Q: The target is a Uma2 family endonuclease from a Terriglobia bacterium.

Target sequence: MGVATLISLEEYLSTSYRPDRDYLEGEVIERNVGKRKHGYAQAEIATWFGSRKRQLHLQPLTELRLQVTPTRVRIPDLVIARIPIPDEEVFTHPPYLCIEIMSPDDTMANLQDRLDDYLAFGVPNIWVIDPWKFRGWTITPAGWSTTPDQIMRTADNSLAMPLADVLLP

Starting antibody Fv, numbered sequentially along each chain: VH: QVQLQQPGAELVKPGASVKLSCKASGYTFSEYDYHWVKQRPGHGLEWIGEIMLKFDMNNYNEKIQKKATLTADKSSSTAFMQLSSLTSEDSAVYYCARDDEDNYLDVWGAGTTVTVSS VL: DILLTQSPAILSVSPGERVSFSCRASQSVINALHWYQQRTNGSPRLLIKYASKLDSGIPSRFSGSGSGTDFTLSINSVESEDIANYYCQQSLNFPYTFGSGTKLEIK

A model of the two together, with the target as the first chain:
Amino acid sequence: MGVATLISLEEYLSTSYRPDRDYLEGEVIERNVGKRKHGYAQAEIATWFGSRKRQLHLQPLTELRLQVTPTRVRIPDLVIARIPIPDEEVFTHPPYLCIEIMSPDDTMANLQDRLDDYLAFGVPNIWVIDPWKFRGWTITPAGWSTTPDQIMRTADNSLAMPLADVLLP
Amino acid sequence: QVQLQQPGAELVKPGASVKLSCKASGYTFSEYDYHWVKQRPGHGLEWIGEIMLKFDMNNYNEKIQKKATLTADKSSSTAFMQLSSLTSEDSAVYYCARDDEDNYLDVWGAGTTVTVSS
Amino acid sequence: DILLTQSPAILSVSPGERVSFSCRASQSVINALHWYQQRTNGSPRLLIKYASKLDSGIPSRFSGSGSGTDFTLSINSVESEDIANYYCQQSLNFPYTFGSGTKLEIK
Repeated sequence: MGVATLISLEEYLSTSYRPDRDYLEGEVIERNVGKRKHGYAQAEIATWFGSRKRQLHLQPLTELRLQVTPTRVRIPDLVIARIPIPDEEVFTHPPYLCIEIMSPDDTMANLQDRLDDYLAFGVPNIWVIDPWKFRGWTITPAGWSTTPDQIMRTADNSLAMPLADVLLP
Repeated sequence: QVQLQQPGAELVKPGASVKLSCKASGYTFSEYDYHWVKQRPGHGLEWIGEIMLKFDMNNYNEKIQKKATLTADKSSSTAFMQLSSLTSEDSAVYYCARDDEDNYLDVWGAGTTVTVSS
Repeated sequence: DILLTQSPAILSVSPGERVSFSCRASQSVINALHWYQQRTNGSPRLLIKYASKLDSGIPSRFSGSGSGTDFTLSINSVESEDIANYYCQQSLNFPYTFGSGTKLEIK
């Protein structure tokens, strides 16, 4: 693994990584490799939104770069964007919903740093989903709010995604 | 040997508070979640809440959310539950239990008997 | 809250008999249902996790089955050390809840 070498935003944006990486003030940051439960949840959530695309007018996207500040680029586990989606390879405006799926290798500090970027960017709906603990949270400036009935909702109450539909077979 | 150690008994007065301890040994304390369970005679088992140490987050049974406060001290490998404003209905055995992120309780303490009497 | 109803409250059987414990959930818990044994003056002991998976070190005479709302714990040949209370617990929704328990007695 390489020493952390600072690069320009321009160099980062012109580079394709596999898997893709975050950019934080010159530093290119590897994302955790997803385990089976993480990948399962990611695929099932994308399918849940994709199968409701016409009803909700929302498009799920994976591996999408969000330039959350002039010096920071994040790649959420899923982005849910209003249709029509922006004609941009890197989004510079907040999408409708960002979803982070927890993995055992996450630290609270790293996760919160990502969530703070989404909050400051102005993302109106931010979800954290833990497929191991079978839990979800909504994230607002007031903090983390639990979902005791295990149904993920957006602030406008326009949709409800049961965790059982996406975390369990 | 994996175990959770709890004091056997606590005698307390109504209106007081008590802080129950649950000391882990034989494994890495901070890699697990810890639950507290109340058992009164004739009332079965009641889940009080959990503390998720990896993320330093708590979840409580909302019916008791002002009664109990869950904390932990990683340096002493000890989970704590503070019960406040004690009444006779708080007289019970309180168990701590370990959860390896799978939502079942694989290791239990022996329990602390709390007796609230005037 | 998801209510777990265990029946009967007391099972009385002879040594060597097969016994089954019932746990019924007020709504589906899918397979997020676990079974514990508690002997007199003891703490609970995990037996079965996720409806049917035997925990390490539990005798093979114990088994679990079911999904959704109806779950069964079975002992295929009861031994005297099995005298205990048996509880089911769901972990699908908050708050986590336990069943009312079934006491196993030996005639």

A: None of these antibodies has been made or tested, so every structure and outcome here is a prediction.

Q: VH Asn103, in CDR-H3, rests against the target's Lys133 and hydrogen-bonds to both its side chain and its backbone. What does N103E do?

A: It is expected to hurt badly, and no reliable pose emerges. A negative charge beside lysine looks attractive, but glutamate is longer and lacks the amide that can donate a hydrogen bond to the backbone, which may matter more. The starting design remains the current lead.

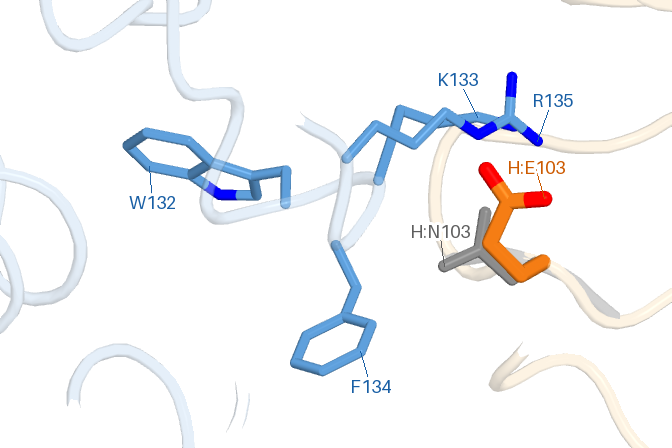
VH N103E, overlaid on the earlier pose near target Lys133 and Arg135, with the old side chain gray, the new one orange and the target blue. Dashes in these pictures mark polar contacts in a single prediction; some don't hold up in repeat predictions, and the text doesn't count them.

Q: What about VH N103G with VL L92I? Leu92, in CDR-L3, lies against the target's Phe134, and its backbone hydrogen-bonds to Gln150.

A: This candidate is much less likely to bind, by the model, and its placement is uncertain. Glycine gives up the asparagine's side-chain bonds, while isoleucine branches closer to the backbone than leucine. Either could be responsible, and neither is kept.

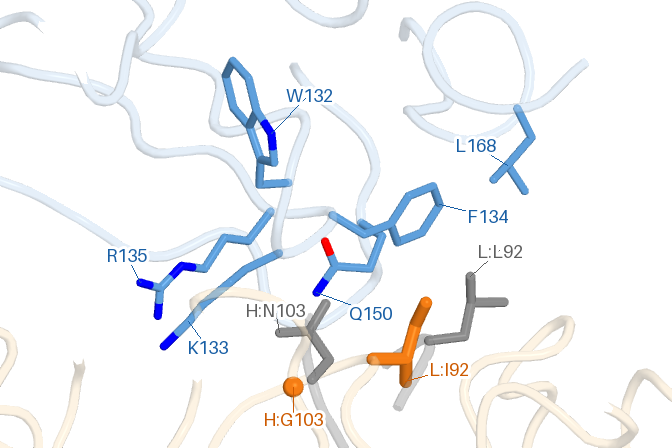
VH N103G and VL L92I, with target Lys133, Phe134 and Gln150.

Q: VH Asp99, in CDR-H3, forms a salt bridge with the target's Lys133. Suppose D99Y comes with VL L92T, at the leucine beside the target's Phe134.

A: The pair is expected to hurt a great deal and is dropped. Without a dependable pose, the cause is an inference: tyrosine removes a charge partner for the lysine, and threonine offers the phenyl ring less nonpolar surface.

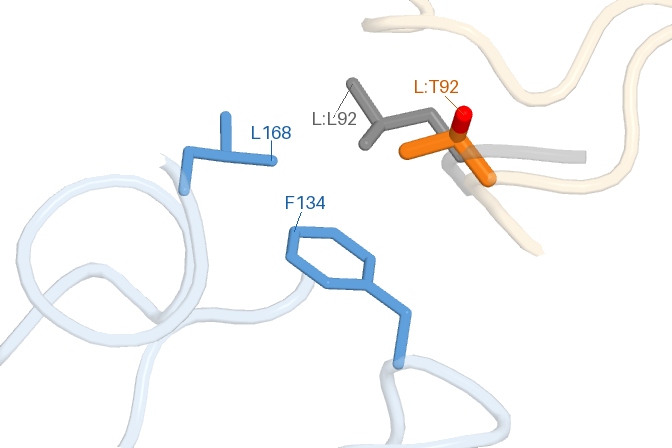
VL L92T, with target Phe134 and Leu168.

Q: VL Asn93, in CDR-L3, only grazes the target's Pro148, Asp149 and Gln150. How does N93I fare?

A: Binding becomes less likely, by the model, which cannot settle on a pose. Such light contacts do not explain the loss, though a polar side chain may suit this mostly polar loop better. Asparagine stays.

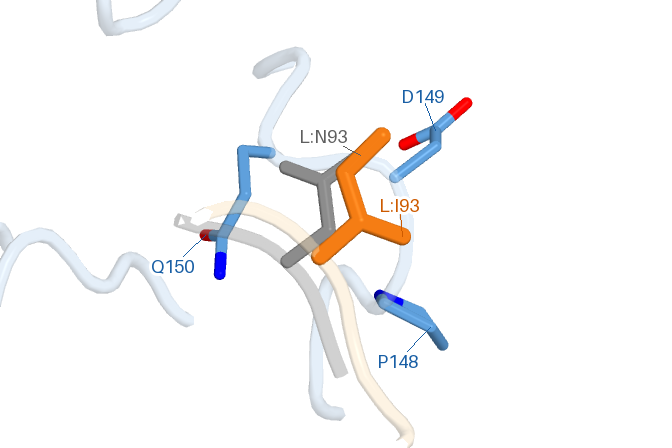
VL N93I, with target Pro148, Asp149 and Gln150.

Q: VH Glu101, in CDR-H3, leans on the target's Lys133. What if E101D shortens it?

A: The predicted chance of binding is about the same. Aspartate still touches the lysine and keeps the charge, so the exact length seems unimportant. Elsewhere, VH Lys54 stops packing against the target's Pro104. The swap is not carried forward.

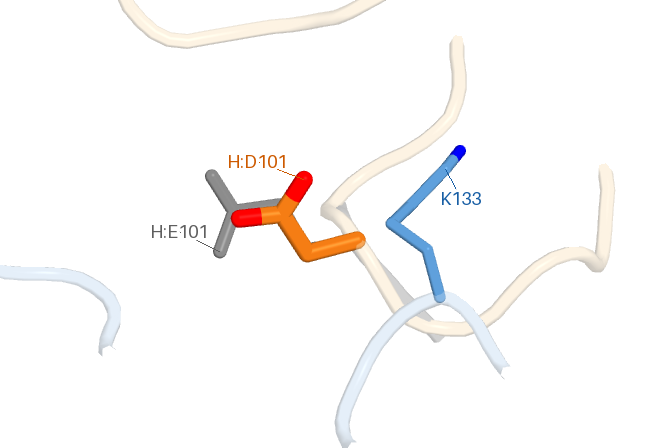
VH E101D, with target Lys133.

Q: VL Tyr96, in CDR-L3, hydrogen-bonds to the target's Arg135. What happens with Y96G?

A: The model makes binding far less likely and gives no trustworthy pose. Glycine removes both the hydroxyl and the ring that positions it, probably leaving a gap and a looser loop. Tyrosine is retained.

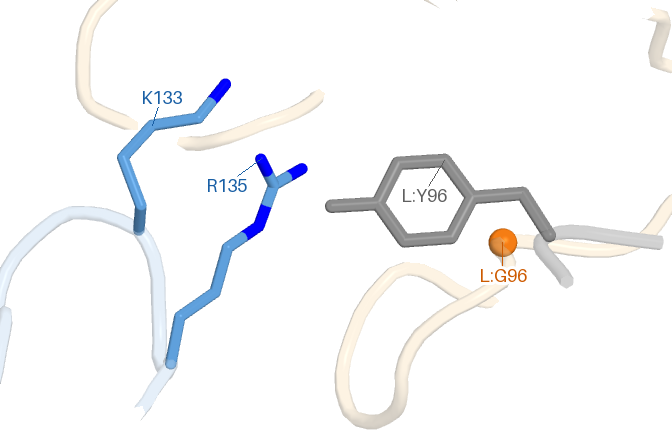
VL Y96G, overlaid on the earlier pose, with target Lys133 and Arg135.

Q: Take VL N93I again, at the edge of the target's Pro148 loop, and add VL F94S. The Phe94 ring sits against the target's Arg135 and Pro148.

A: Together they are expected to hurt severely, more than N93I alone, and both are discarded. No pose is convincing, but the comparison suggests that serine adds harm, perhaps because it cannot cover the arginine and proline as a ring does.

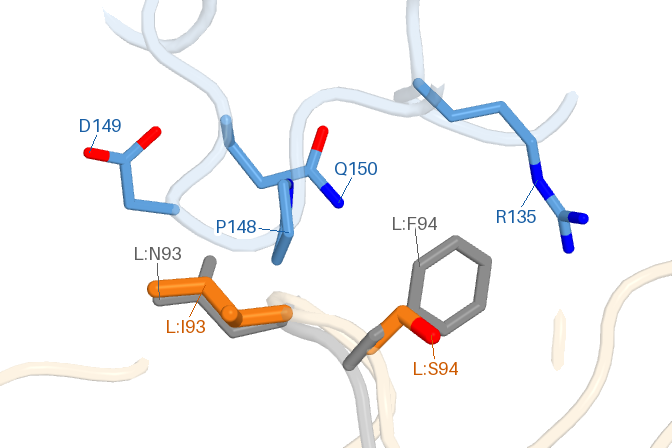
VL N93I and F94S, with target Arg135, Pro148, Asp149 and Gln150.

Q: VH His35, in CDR-H1, makes only faint contact with the target's Lys133. What does H35Y bring?

A: A candidate that is much less likely to bind, by the model, with no clear placement. The old contact is too slight to explain this. Position 35 usually lies near the junction of VH and VL, where a larger ring might crowd its neighbors. Histidine remains.

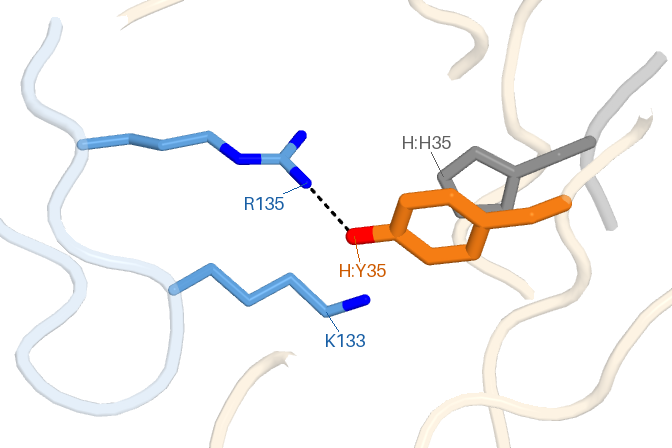
VH H35Y, with target Lys133 and Arg135.

Q: How about VH N103W plus VL L92D, replacing the asparagine bonded to the target's Lys133 and the leucine against its Phe134?

A: Heavy damage to binding is expected, and the pose is unresolved. Tryptophan may be too bulky to copy the asparagine's bonds, and aspartate would put a charge beside a nonpolar ring. Their separate effects are unknown, and the current lead is unchanged.

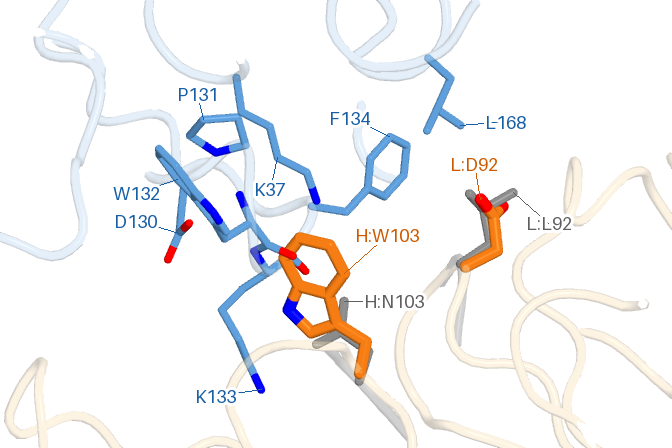
VH N103W and VL L92D, overlaid on the earlier pose, with target Trp132, Lys133, Phe134 and Leu168.

Q: Back at VL Phe94, against the target's Arg135 and Pro148, what does F94W do?

A: This swap is expected to hurt greatly and is set aside. The model offers no firm pose. Tryptophan is aromatic too, so the likely trouble is shape: its fused rings may be too wide for the space.

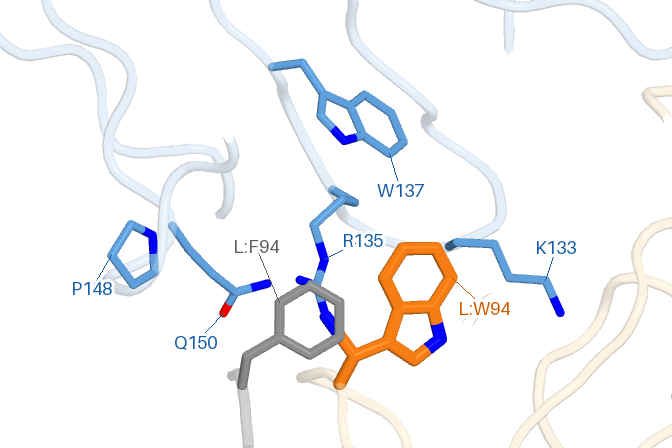
VL F94W, with target Arg135, Trp137 and Pro148.

Q: And VL F94E, putting an acid where that ring meets the target's Arg135?

A: It is less likely to bind, by the model, although the drop is smaller than with tryptophan. The placement is again doubtful. Glutamate could pair with arginine in principle, but that apparently does not repay the loss of a flat packing surface. Phenylalanine stays in the current lead.

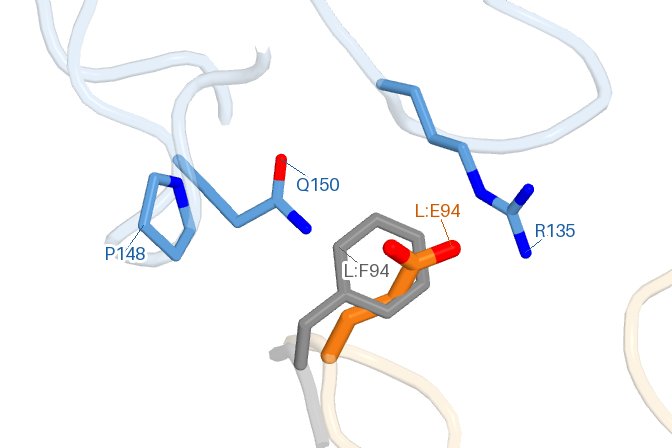
VL F94E, overlaid on the earlier pose, with target Arg135, Pro148 and Gln150.

Q: What if VH Asp99, salt-bridged to the target's Lys133, takes the swap D99Q?

A: That is expected to hurt, and no pose can be trusted. Glutamine can hydrogen-bond but is neutral and longer, which suggests that the lysine prefers a short acid here. Aspartate is kept.

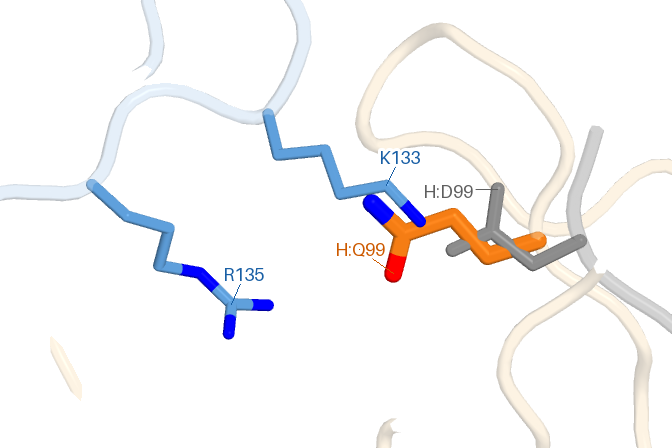
VH D99Q, with target Lys133 and Arg135.

Q: VL Ala32, in CDR-L1, has no lasting contact with the target. What comes of A32L?

A: The candidate is more likely to bind, by the model, and becomes the current lead. Leucine reaches the target's Phe134, probably burying nonpolar surface that alanine is too short to cover. VH Lys54 loses its packing against the target's Pro104, but the net prediction is still favorable.

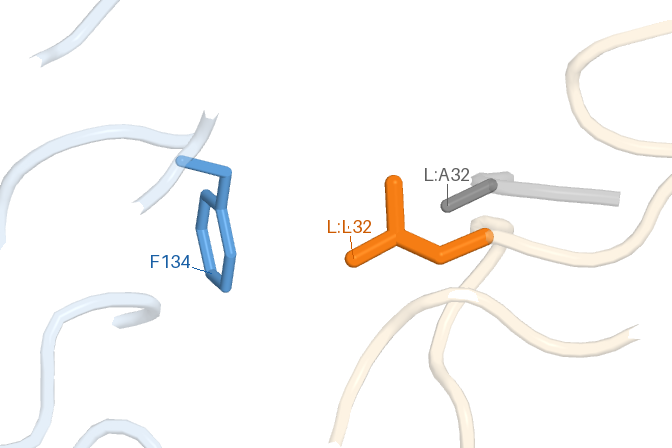
VL A32L, with target Phe134.

Q: With VL Leu32 now against the target's Phe134, what does L32F do?

A: It is expected to help a great deal. Phenylalanine keeps the contact with Phe134 and extends to the target's Leu168. A broad aromatic face seems to fit this hydrophobic patch better than leucine does. The current lead now carries VL Phe32.

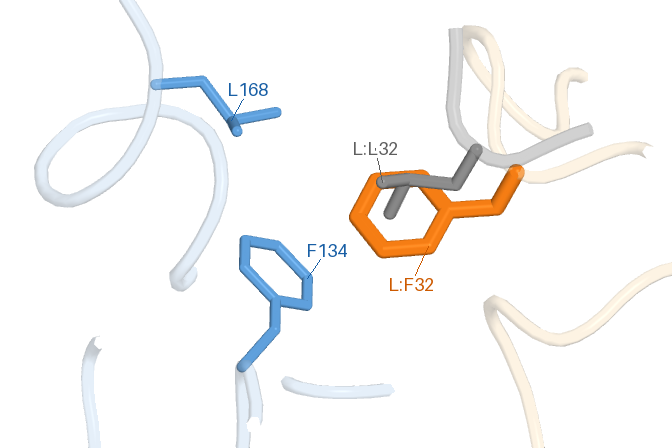
VL L32F, with target Phe134 and Leu168.

Q: In the current lead, VH Asp99 still pairs with the target's Lys133, and VL Asn93 rests on its Asp149. What about VH D99Y with VL N93L?

A: By the model, binding is far less likely. Tyrosine touches Lys133 without a salt bridge, leucine contacts the target's Gln150 instead, and the pose shifts. VH Asn103 loses its bond to the Lys133 backbone, and VL Phe94 loses both its packing and its backbone hydrogen bond with the target's Pro148. The harm thus appears to spread beyond the swapped positions. It cannot be assigned to either swap alone, and neither is adopted.

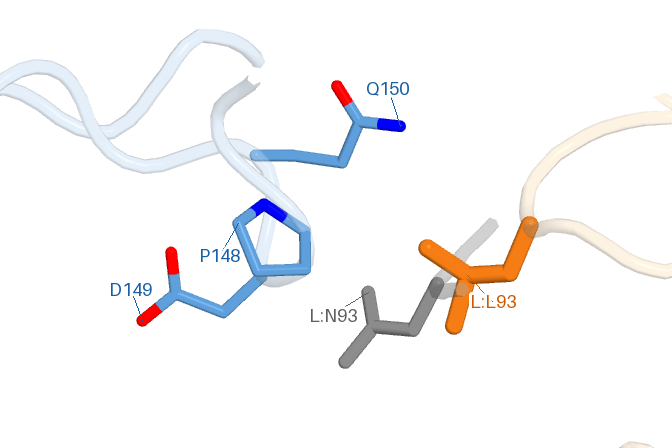
VL N93L, with target Pro148, Asp149 and Gln150.

Q: VH Phe55, in CDR-H2, lies against the target's Met102 and Met108. VL Phe94 contacts its Arg135 and Pro148, with a backbone hydrogen bond to the proline. How do VH F55L and VL F94Y fare together?

A: The pair is expected to help, and both enter the current lead. Leucine keeps the methionine contacts and adds the target's Trp137. Tyrosine preserves the old contacts, hydrogen-bonds to Arg135 and reaches the target's Thr146. The VL Ser91 backbone also gains a bond to Arg135, while VH Glu50 loses its salt bridge to that arginine and VH Lys54 its bond to the target's Pro104 backbone.

Tyrosine may fit because it adds a hydroxyl without tryptophan's width, but the gain could come from either swap or both.

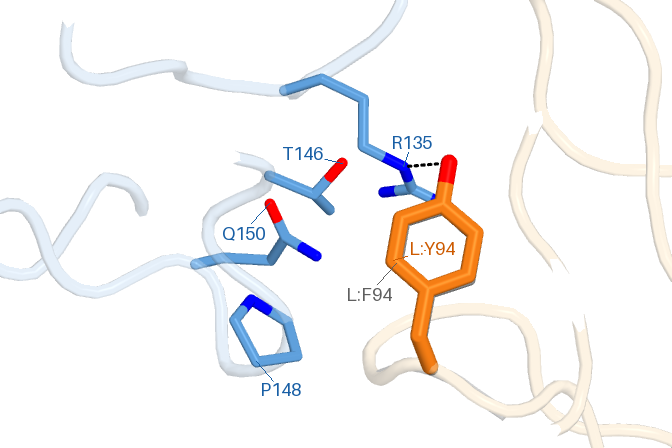
VL F94Y, with target Arg135, Thr146, Pro148 and Gln150.

Q: Which design is best overall?

A: The one carrying VH F55L, VL A32F and VL F94Y. It is much more likely to bind than the start, by the model, and its interface is predicted with confidence.

Final sequences: VH: QVQLQQPGAELVKPGASVKLSCKASGYTFSEYDYHWVKQRPGHGLEWIGEIMLKLDMNNYNEKIQKKATLTADKSSSTAFMQLSSLTSEDSAVYYCARDDEDNYLDVWGAGTTVTVSS VL: DILLTQSPAILSVSPGERVSFSCRASQSVINFLHWYQQRTNGSPRLLIKYASKLDSGIPSRFSGSGSGTDFTLSINSVESEDIANYYCQQSLNYPYTFGSGTKLEIK

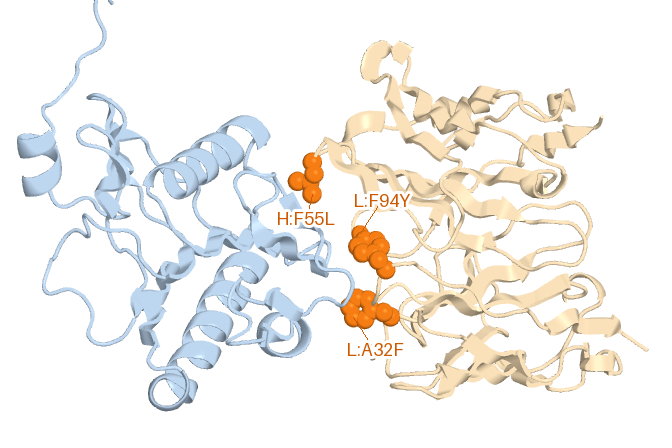
The whole final complex, with the target pale blue, the binder pale orange and side chains that differ from the start as orange spheres.

Q: What does this target want from a binder?

A: The predictions favor acids and precise hydrogen bonds around the target's Lys133. VH Asp33, Glu50 and Asp99 form salt bridges with it, and VH Asn103 bonds to its backbone. VH position 101 accepts either acid. Beside it, the target's Arg135 takes hydrogen bonds from VH Asn103, VL Tyr94, VL Tyr96 and the VL Ser91 backbone. VL position 94 appears to need a single aromatic ring, which also covers the target's Pro148.

Hydrophobic packing flanks this polar center. The clearest predicted gain comes from VL Phe32 against the target's Phe134, alongside VL Leu92, with VL Ile30 on the target's Leu168. VH Met52, Leu55 and Met57 cover the patch formed by the target's Met102, Met108, Trp137 and Trp144.

The predictions argue against neutralizing VH Asp99, replacing VH Asn103, enlarging VH His35, stripping the ring from VL Tyr96, making VL Asn93 hydrophobic, or putting tryptophan or a small or acidic residue at VL position 94. Swaps at VL Leu92 appear only in unfavorable pairs, so its own tolerance remains uncertain.